Sequence changes in a minibinder against 6-carboxy-5,6,7,8-tetrahydropterin synthase

The target was 6-carboxy-5,6,7,8-tetrahydropterin synthase from Actinomycetes.

Target sequence: MRFSARALPCCHRSWAHDGRCVYLHGYERSFELEFACAELDPATGFVIDFSALKGVRARLAEQFDHTTLVAEDDPELPLFRTLAERGIVDLRVMRHTGMEGAAVWVLAEASRLVEEATGGRVWVSRVEARESRKNAVVLTASPGGR

Starting binder sequence: ESYQERLVKSLFPGLRPSYDYPDPRITLAFFDEDGYLFAWYDNDGNLWYYDEYGWLVELERRRRRR

A model of the two together, with the target as the first chain:
């Protein structure tokens, strides 16, 4: 089962970068998620309930839709907090604000939400985080255990 | 500090890198504070790590040349 959240305009910077990504810049982020289970929901016959999908979409929009992402260790974080207090940015603090960090964050957050909604019956098997038509980060999760 | 080291340290703080892991399919390994292998880069440059549920995750950057 697949799910998409598209057209999320978001800005960030890679503060430790030695090129132009050190500057605050924006692009539309999009995410495609795949959900998997061993057994369908016995009450509905679906992989996951529609209300849980709405919850995942809402959480992604809350994080990425018209927000400014700043790394936890960005030395300019106090300046961005001041901008947020003045209503200039809608601030989100993350470990890594690029597409790799977004993809890891989305996998973790969506996995938490579907685990809560399904008691662990459903898992997120894939996240595709796209920054442009040509560039994406793909996470593939499998129940390997060790 | 390579780009690969910086990325992983940003994503997962507290890991210790090693270029000397004795698996020819692993070019750079990362160990947690207990000494367990937590993450690694393979020969194709893809990142592998264990999530909070113990699941194995492959992170791949895709670039299209259309």
């Amino acid at each position: 089962m697949r799910f998409s959240a598209r057209a999320l305009p978001c800005c960030h910077r890679s503060w430790a970068h030695d090129g132009r990504c050190v500057y605050l810049h924006g692009y539309e982020r999009s995410f495609e998620l795949e959900f998997a289970c061993a057994e369908l929901d016995p009450a509905t016959g679906f992989v996951i309930d529609f209300s849980a999908l709405k919850g995942v979409r809402a959480r992604l929009a809350e994080q990425f839709d018209h927000t400014t992402l700043v790394a936890e260790d960005d030395p300019e974080l106090p300046l961005f907090r001041t901008l947020a207090e003045r209503g200039i940015v809608d601030l989100r603090v993350m470990r890594h604000t690029g597409m790799e960090g977004a993809a890891v964050w989305v996998l973790a957050e969506a996995s938490r939400l579907v685990e809560e909604a399904t008691g662990g019956r459903v898992w997120v098997s894939r996240v595709e985080a796209r920054e442009s038509r040509k560039n994406a980060v793909v996470l593939t999760a499998s129940p390997g255990g060790r | 500090e390579s780009y690969q080291e910086r990325l992983v340290k940003s994503l997962f703080p507290g890991l210790r890198p090693s270029y000397d892991y004795p698996d020819p399919r692993i070019t750079l390994a990362f160990f947690d504070e207990d000494g367990y292998l937590f993450a690694w880069y393979d020969n194709d440059g893809n990142l592998w790590y264990y999530d909070e549920y113990g699941w194995l995750v492959e992170l791949e950057r895709r670039r299209r040349r259309r």

All structures and binding effects described here were computed, and only experiments could confirm them.

Variant 1. The binder received glutamine in place of Tyr53, a loop residue that grazed Ser111, Arg112 and Glu115 on a target helix. The change was predicted to leave it about as potent as the parent sequence, the best design so far, which was kept. Gln53 formed a hydrogen bond to Glu115, but a bond at the rim probably gained little over those both groups could make with water.

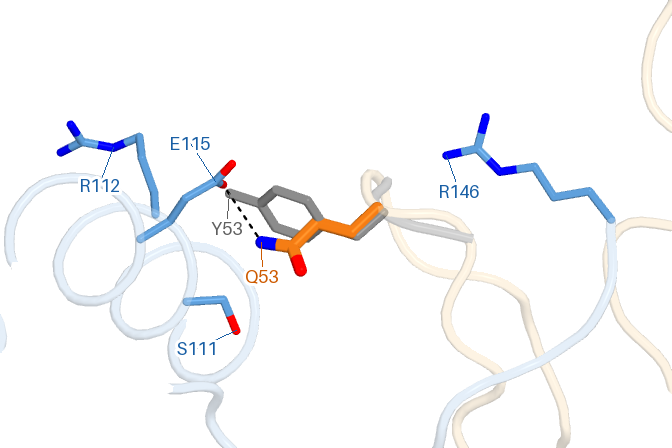
Glutamine in place of Tyr53 near target Ser111, Arg112 and Glu115, with the old side chain gray, the new one orange and target residues blue. Here and below, any dashes link polar atoms that lie close in one sampled model; the description keeps to bonds found in a majority of the models.

Variant 2. The binder's fifth strand took histidine in place of Gly54 and valine in place of Glu60. Gly54 had brushed target Gly145, while Glu60 had shared a backbone hydrogen bond with target Val138. In silico, affinity declined sharply relative to the parent sequence, and both changes were dropped. No reliable binding arrangement emerged. Histidine may have been ill suited to a backbone shape that glycine allowed, or the acidic side chain may have mattered.

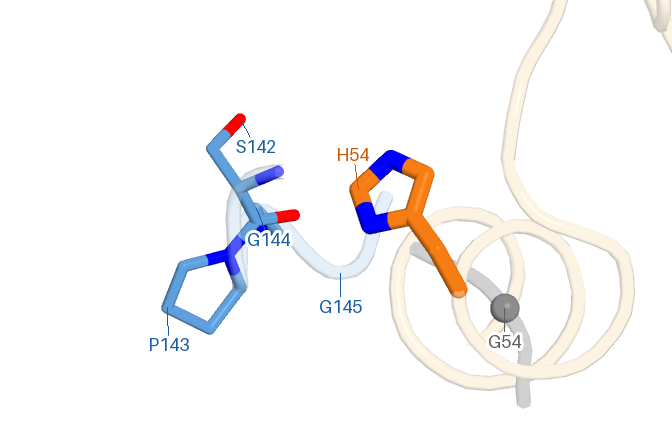
Histidine in place of Gly54, overlaid on the earlier pose near target Pro143, Gly144 and Gly145.

Variant 3. Methionine in place of Leu59 was paired with serine in place of Arg64. Leu59, on the fifth strand, had rested against target Glu100, Val137 and Leu139; Arg64, in the tail, had lain against target Lys134 and bonded to its backbone. The calculations placed this variant above the parent sequence, which it replaced. Both new residues kept those contacts, Ser64 added a hydrogen bond to the backbone of target Arg133, and binder Tyr53 settled against target Glu115. Flexible methionine may have fitted better, or removing a positive charge beside Lys134 may have helped.

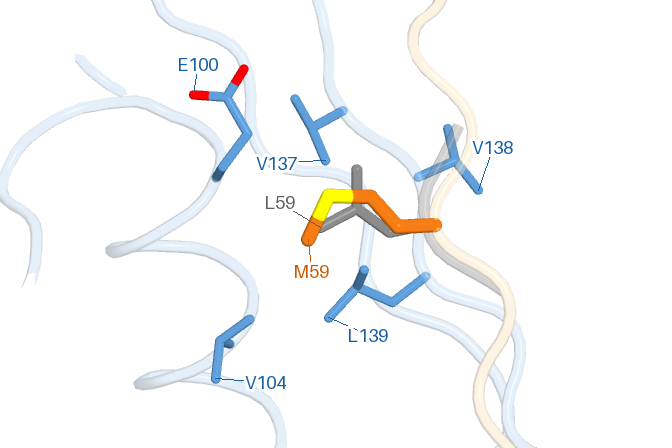
Methionine in place of Leu59 among target Glu100, Val137 and Leu139.

Variant 4. The changes were histidine in place of Leu11 and alanine in place of Val57. Leu11, in the binder's first helix, had contacted target His96, Glu100 and Val104, and Val57 had met target Leu107, Leu139 and Ala141. With both changes, the complex was predicted to be far less stable, so the parent sequence stood. The binder could no longer be placed with confidence. Making one hydrophobic anchor polar while shortening another probably undermined the packing.

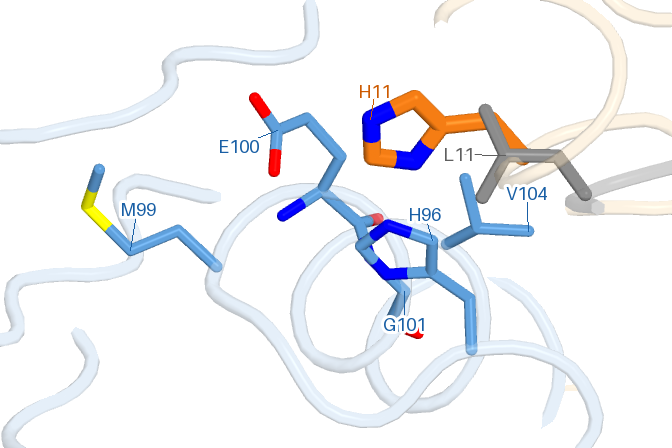
Histidine in place of Leu11, overlaid on the earlier pose near target His96, Glu100 and Val104.

Variant 5. The sole change was tryptophan in place of Tyr49, which lay on the binder's fourth strand against target Val104. There was reason to expect weaker binding, and tyrosine was retained. Trp49 reached target Leu139 as well as Val104, but binder Phe12, Trp55 and Val57 lost their respective contacts with target Val104, Ala141 and Leu139. The larger ring seemed to crowd out its neighbors.

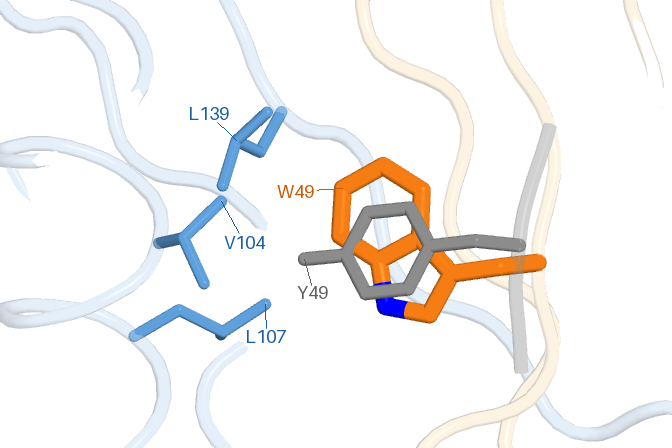
Tryptophan in place of Tyr49 beside target Val104, Leu107 and Leu139.

Variant 6. The binder took threonine in place of Ser10 and valine in place of Glu58. Ser10 had touched target His96 and hydrogen-bonded to the backbone of target Arg95, while Glu58 had paired with the backbone of target Thr140. The changes were predicted to make the binder more potent, and this became the parent sequence. Thr10 kept only the His96 contact, Val58 kept the backbone bond, and binder Leu11 drew away from target Glu100. The contacts did not explain the gain, although valine's preference for strands may have steadied the pairing.

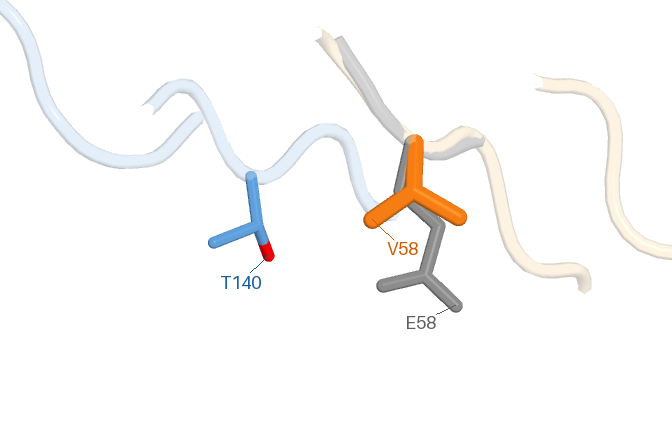
Valine in place of Glu58 opposite target Thr140.

Variant 7. Proline in place of Leu11 came with phenylalanine in place of Tyr53. Leu11 had been contacting target His96 and Val104 and making a backbone hydrogen bond to Arg95; Tyr53 had met target Ser111 and hydrogen-bonded to Glu115. Computed affinity fell far below that of the parent sequence, which was kept. Pro11 touched His96, Glu100 and Val104 but lost the Arg95 bond, and Phe53 retained only Ser111. Binder Tyr3 lost its bond to target Glu100, and binder Leu7 left His96 and Glu100, suggesting that proline had distorted the first helix.

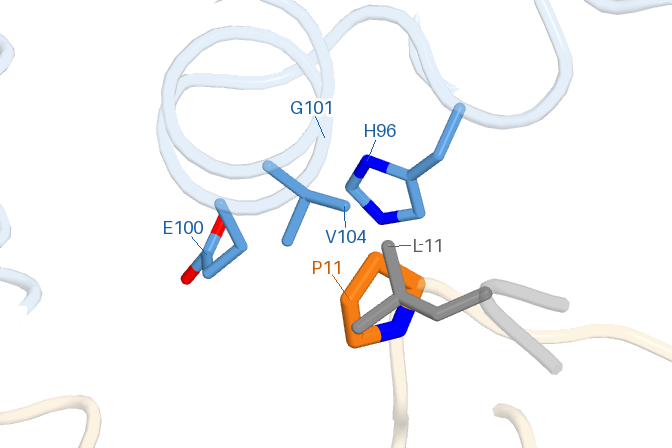
Proline in place of Leu11 near target His96, Glu100 and Val104.

Variant 8. This variant carried tyrosine in place of Leu7, which had lain against target His96 and Glu100, and lysine in place of Glu60, the backbone partner of target Val138. The prediction put it far below the parent sequence, and it was discarded. Both new residues preserved those contacts, but binder Tyr3 lost target Glu100, and binder Leu11 lost target Arg95 and Val104. The bulky tyrosine may have shifted the helix, and the charge reversal may have added to the cost.

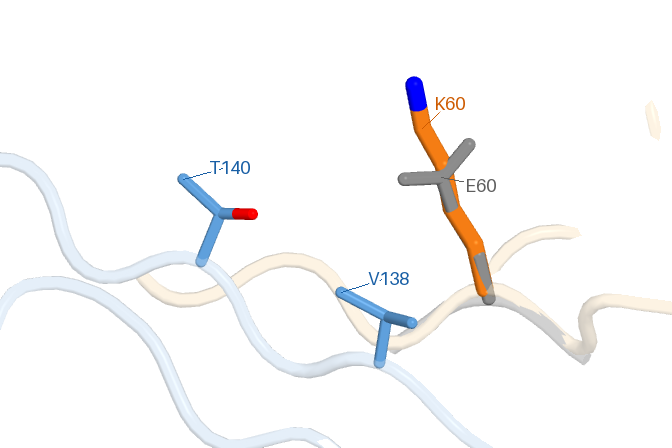
Lysine in place of Glu60 opposite target Val138 and Thr140.

Variant 9. Leucine in place of Met59 was combined with arginine in place of Glu60. Met59 had nestled against target Glu100, Val137 and Leu139, next to the backbone bond between Glu60 and target Val138. The modelled complex was less stable, and neither change was kept. The contacts were unaltered and offered no explanation. The result fitted a preference for methionine at 59, for glutamate at 60 in an already arginine-rich stretch, or both.

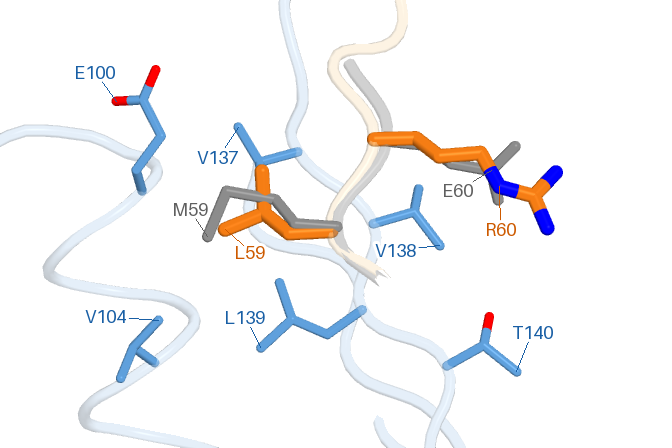
Leucine in place of Met59 and arginine in place of Glu60 near target Glu100, Val137, Val138 and Leu139.

Variant 10. The fifth strand received serine in place of Leu56, the backbone partner of target Ser142, and isoleucine in place of Val57, which had contacted target Leu107, Leu139 and Ala141. Binding was expected to be neither stronger nor weaker, and the parent sequence remained. All these contacts survived. Position 56 apparently worked mainly through its backbone, while isoleucine preserved the branched, hydrophobic character of 57.

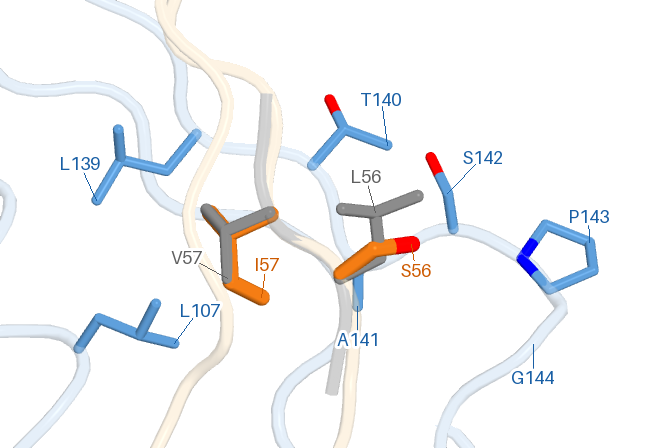
Serine in place of Leu56 and isoleucine in place of Val57 beside target Leu107, Leu139, Ala141 and Ser142.

Variant 11. The changes were glutamine in place of Arg6, a helix residue that had skimmed target His17, and glutamate in place of Val58, the backbone partner of target Thr140. They were predicted to render the binder less potent and were not adopted. Gln6 had no lasting contact, and Glu58 kept the backbone bond. Together with variant 6, this pointed toward valine at 58, although neither comparison isolated it.

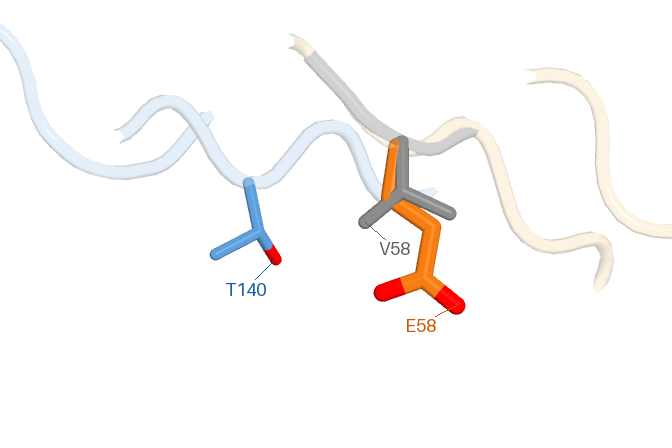
Glutamate in place of Val58 opposite target Thr140.

Variant 12. Histidine in place of Leu11 was paired with phenylalanine in place of Tyr49. Both old residues had touched target Val104, and Leu11 had also engaged target Arg95 and His96. In silico, affinity dropped steeply, leaving the parent sequence in place. No dependable structure of the complex was obtained. Histidine at 11 was shared with variant 4, suggesting that a polar ring suited this hydrophobic site poorly, though the missing tyrosine hydroxyl could also have contributed.

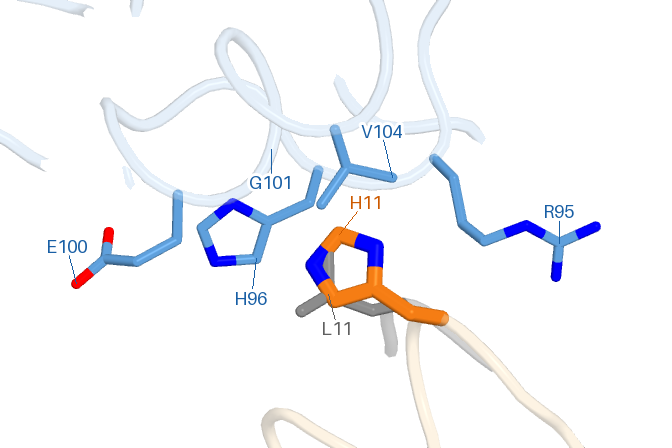
Histidine in place of Leu11 near target Arg95, His96, Glu100 and Val104.

Variant 13. The only change was methionine in place of Trp55, which had lain on the fifth strand against target Trp123, Ala141, Ser142 and Pro143. The calculations ranked the variant above the parent sequence, and it was carried forward. Met55 touched the same residues. A slender, flexible side chain probably fitted this largely nonpolar patch with less strain than a rigid double ring.

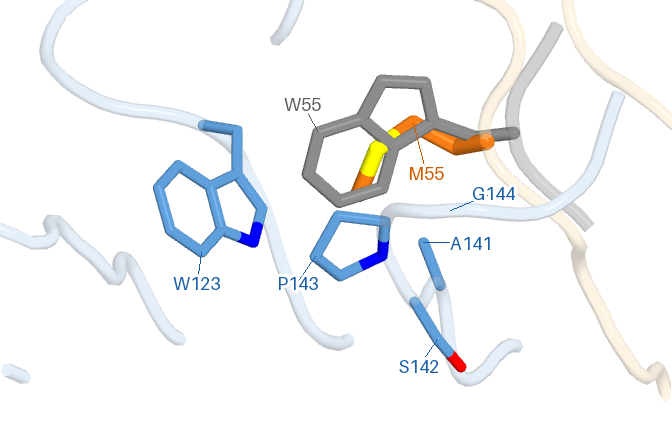
Methionine in place of Trp55 against target Trp123, Ala141, Ser142 and Pro143.

Variant 14. The binder took serine in place of Thr10, which had contacted target His96, and methionine in place of Arg62. Arg62 had bonded to the backbone of target Ala136 and rested on Val138, close to the like charge of target Arg126. The complex was predicted to be about as stable as before, and the parent sequence was kept. Met62 preserved the contacts without the repulsion, but Ser10 only grazed target Arg95 and His96, and binder Leu11 lost its Arg95 bond. The effects may have cancelled, or each may have been small.

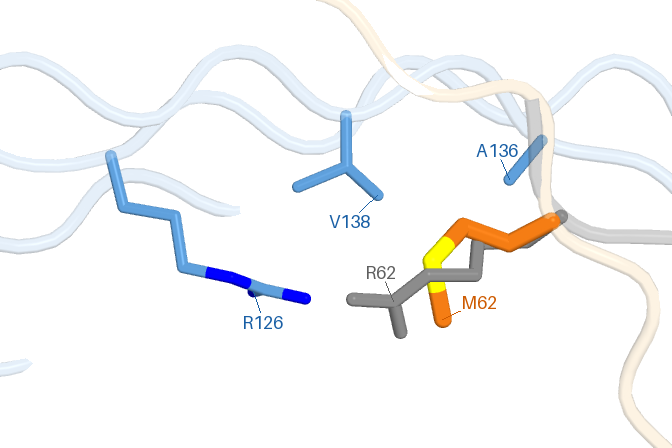
Methionine in place of Arg62 near target Arg126, Ala136 and Val138.

Variant 15. The first helix received aspartate in place of Tyr3, which had hydrogen-bonded to target Glu100, and tyrosine in place of Arg6, which by then had no persistent contact. Expected binding was essentially unchanged, so neither change was kept. Asp3 made no stable contact, while Tyr6 reached target Ala16. Either the new packing offset the lost bond, or this end of the helix contributed little.

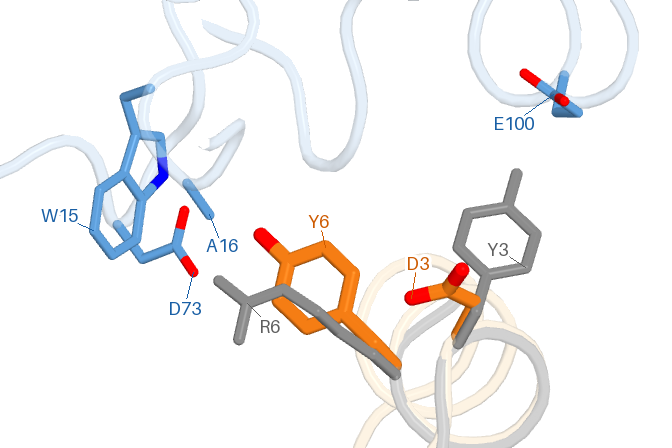
Aspartate in place of Tyr3 and tyrosine in place of Arg6 near target Trp15, Ala16 and Glu100.

Variant 16. Arginine in place of Met59 came with leucine in place of Ser64. Met59 had contacted target Glu100, Val137 and Leu139, and Ser64 had lain against target Lys134 and bonded to its backbone. The pair was predicted to make the binder far less potent and was rejected. The binder's position on the target became uncertain. Burying a charge against Val137 and Leu139 was the likelier cause, even with Glu100 nearby.

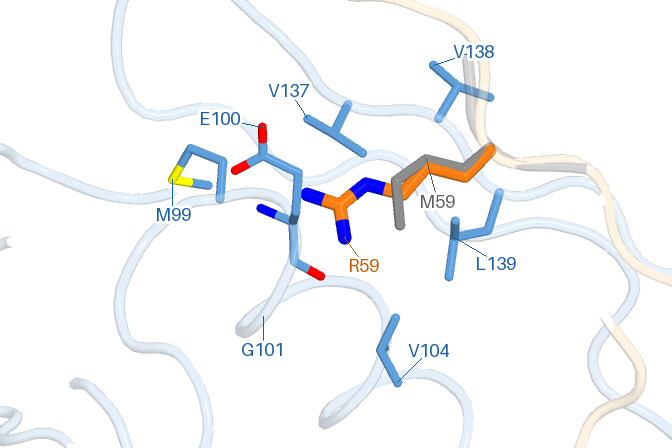
Arginine in place of Met59, overlaid on the earlier pose near target Glu100, Val137 and Leu139.

Variant 17. This variant combined tryptophan in place of Tyr49, a neighbor of target Val104, with proline in place of Gly54, which had brushed target Arg146. Computed affinity declined, and the parent sequence stood. Trp49 added target Leu139, and Pro54 made a backbone hydrogen bond with target Gly144. However, binder Phe12 lost Val104, and binder Tyr53 lost target Ser111 and Glu115. As in variant 5, tryptophan appeared to gain contact at its neighbors' expense.

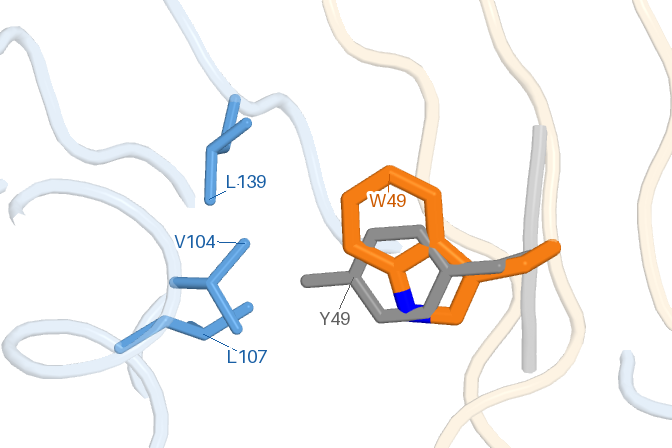
Tryptophan in place of Tyr49 near target Val104, Leu107 and Leu139.

Variant 18. The binder's tail took valine in place of Arg63, which had lightly touched target Lys134 and Asn135, and glutamine in place of Arg65, which had no regular partner. The prediction placed the variant level with the parent sequence, which was retained. Val63 made the same glancing contacts and Gln65 stayed free, so both side chains probably faced mostly solvent.

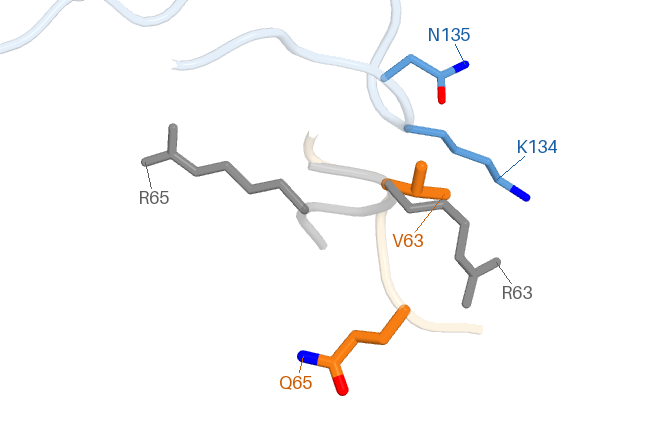
Valine in place of Arg63 and glutamine in place of Arg65, with the old binder overlaid on the new pose near target Lys134 and Asn135.

Variant 19. Isoleucine in place of Arg63 was paired with aspartate in place of Ser64. Arg63 had skimmed target Lys134 and Asn135, while Ser64 had rested on Lys134 and bonded to its backbone. The modelled complex was about as stable as before, and the parent sequence was kept. Ile63 stayed peripheral. Asp64 kept the backbone bond and formed a salt bridge with target Arg130, but no longer rested on Lys134. Binder Arg62 also came near Arg130, and this repulsion may have offset the bridge.

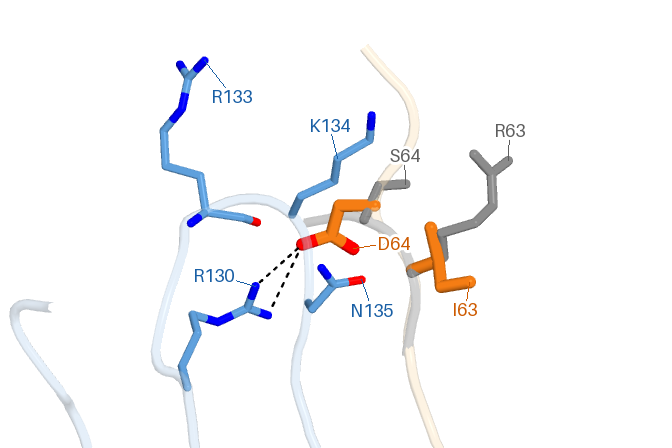
Isoleucine in place of Arg63 and aspartate in place of Ser64 near target Arg130, Lys134 and Asn135.

The best design overall was variant 13, which carried Thr10, Met55, Val58, Met59 and Ser64. It was predicted to bind far better than the starting design, with a confidently modelled interface.

Final binder sequence: ESYQERLVKTLFPGLRPSYDYPDPRITLAFFDEDGYLFAWYDNDGNLWYYDEYGMLVVMERRRSRR

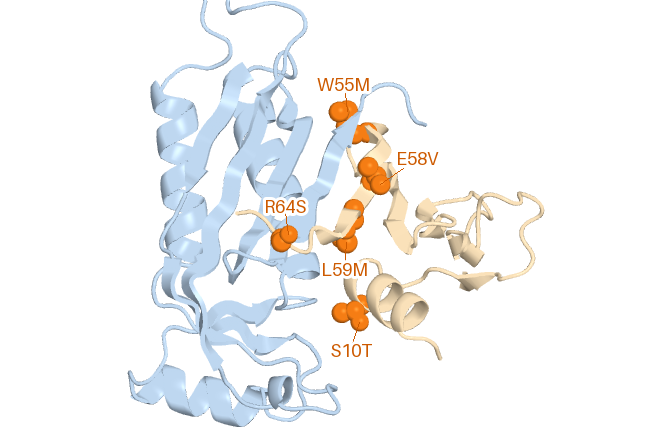
The final complex, with the target pale blue, the binder pale orange and the side chains that differ from the start as orange spheres.

The predictions favored a binder that extended the target's sheet, with binder positions 56, 58, 60 and 62 pairing through their backbones with target Ser142, Thr140, Val138 and Ala136. Between these, they favored hydrophobic side chains of moderate size: methionine at 55 against target Trp123 and Pro143, valine or isoleucine at 57 against Leu107 and Leu139, and methionine at 59 against Val137 and Leu139. Valine at 58, glutamate at 60 and glycine at 54 also appeared preferable, although these, like the choices at 57 and 59, were tested only alongside other changes. Binder Arg61 formed a salt bridge with target Glu100 but was never varied.

Around target His96 and Val104, the predictions favored keeping binder Leu7, Leu11 and Tyr49. Tryptophan at 49 or 55 was disfavored on its own evidence. Paired changes also argued against tyrosine at 7, histidine or proline at 11, alanine at 57, arginine at 59 and a positive charge at 60. The exposed tail tolerated varied side chains, and new polar bonds at the rim alone brought no clear predicted gain.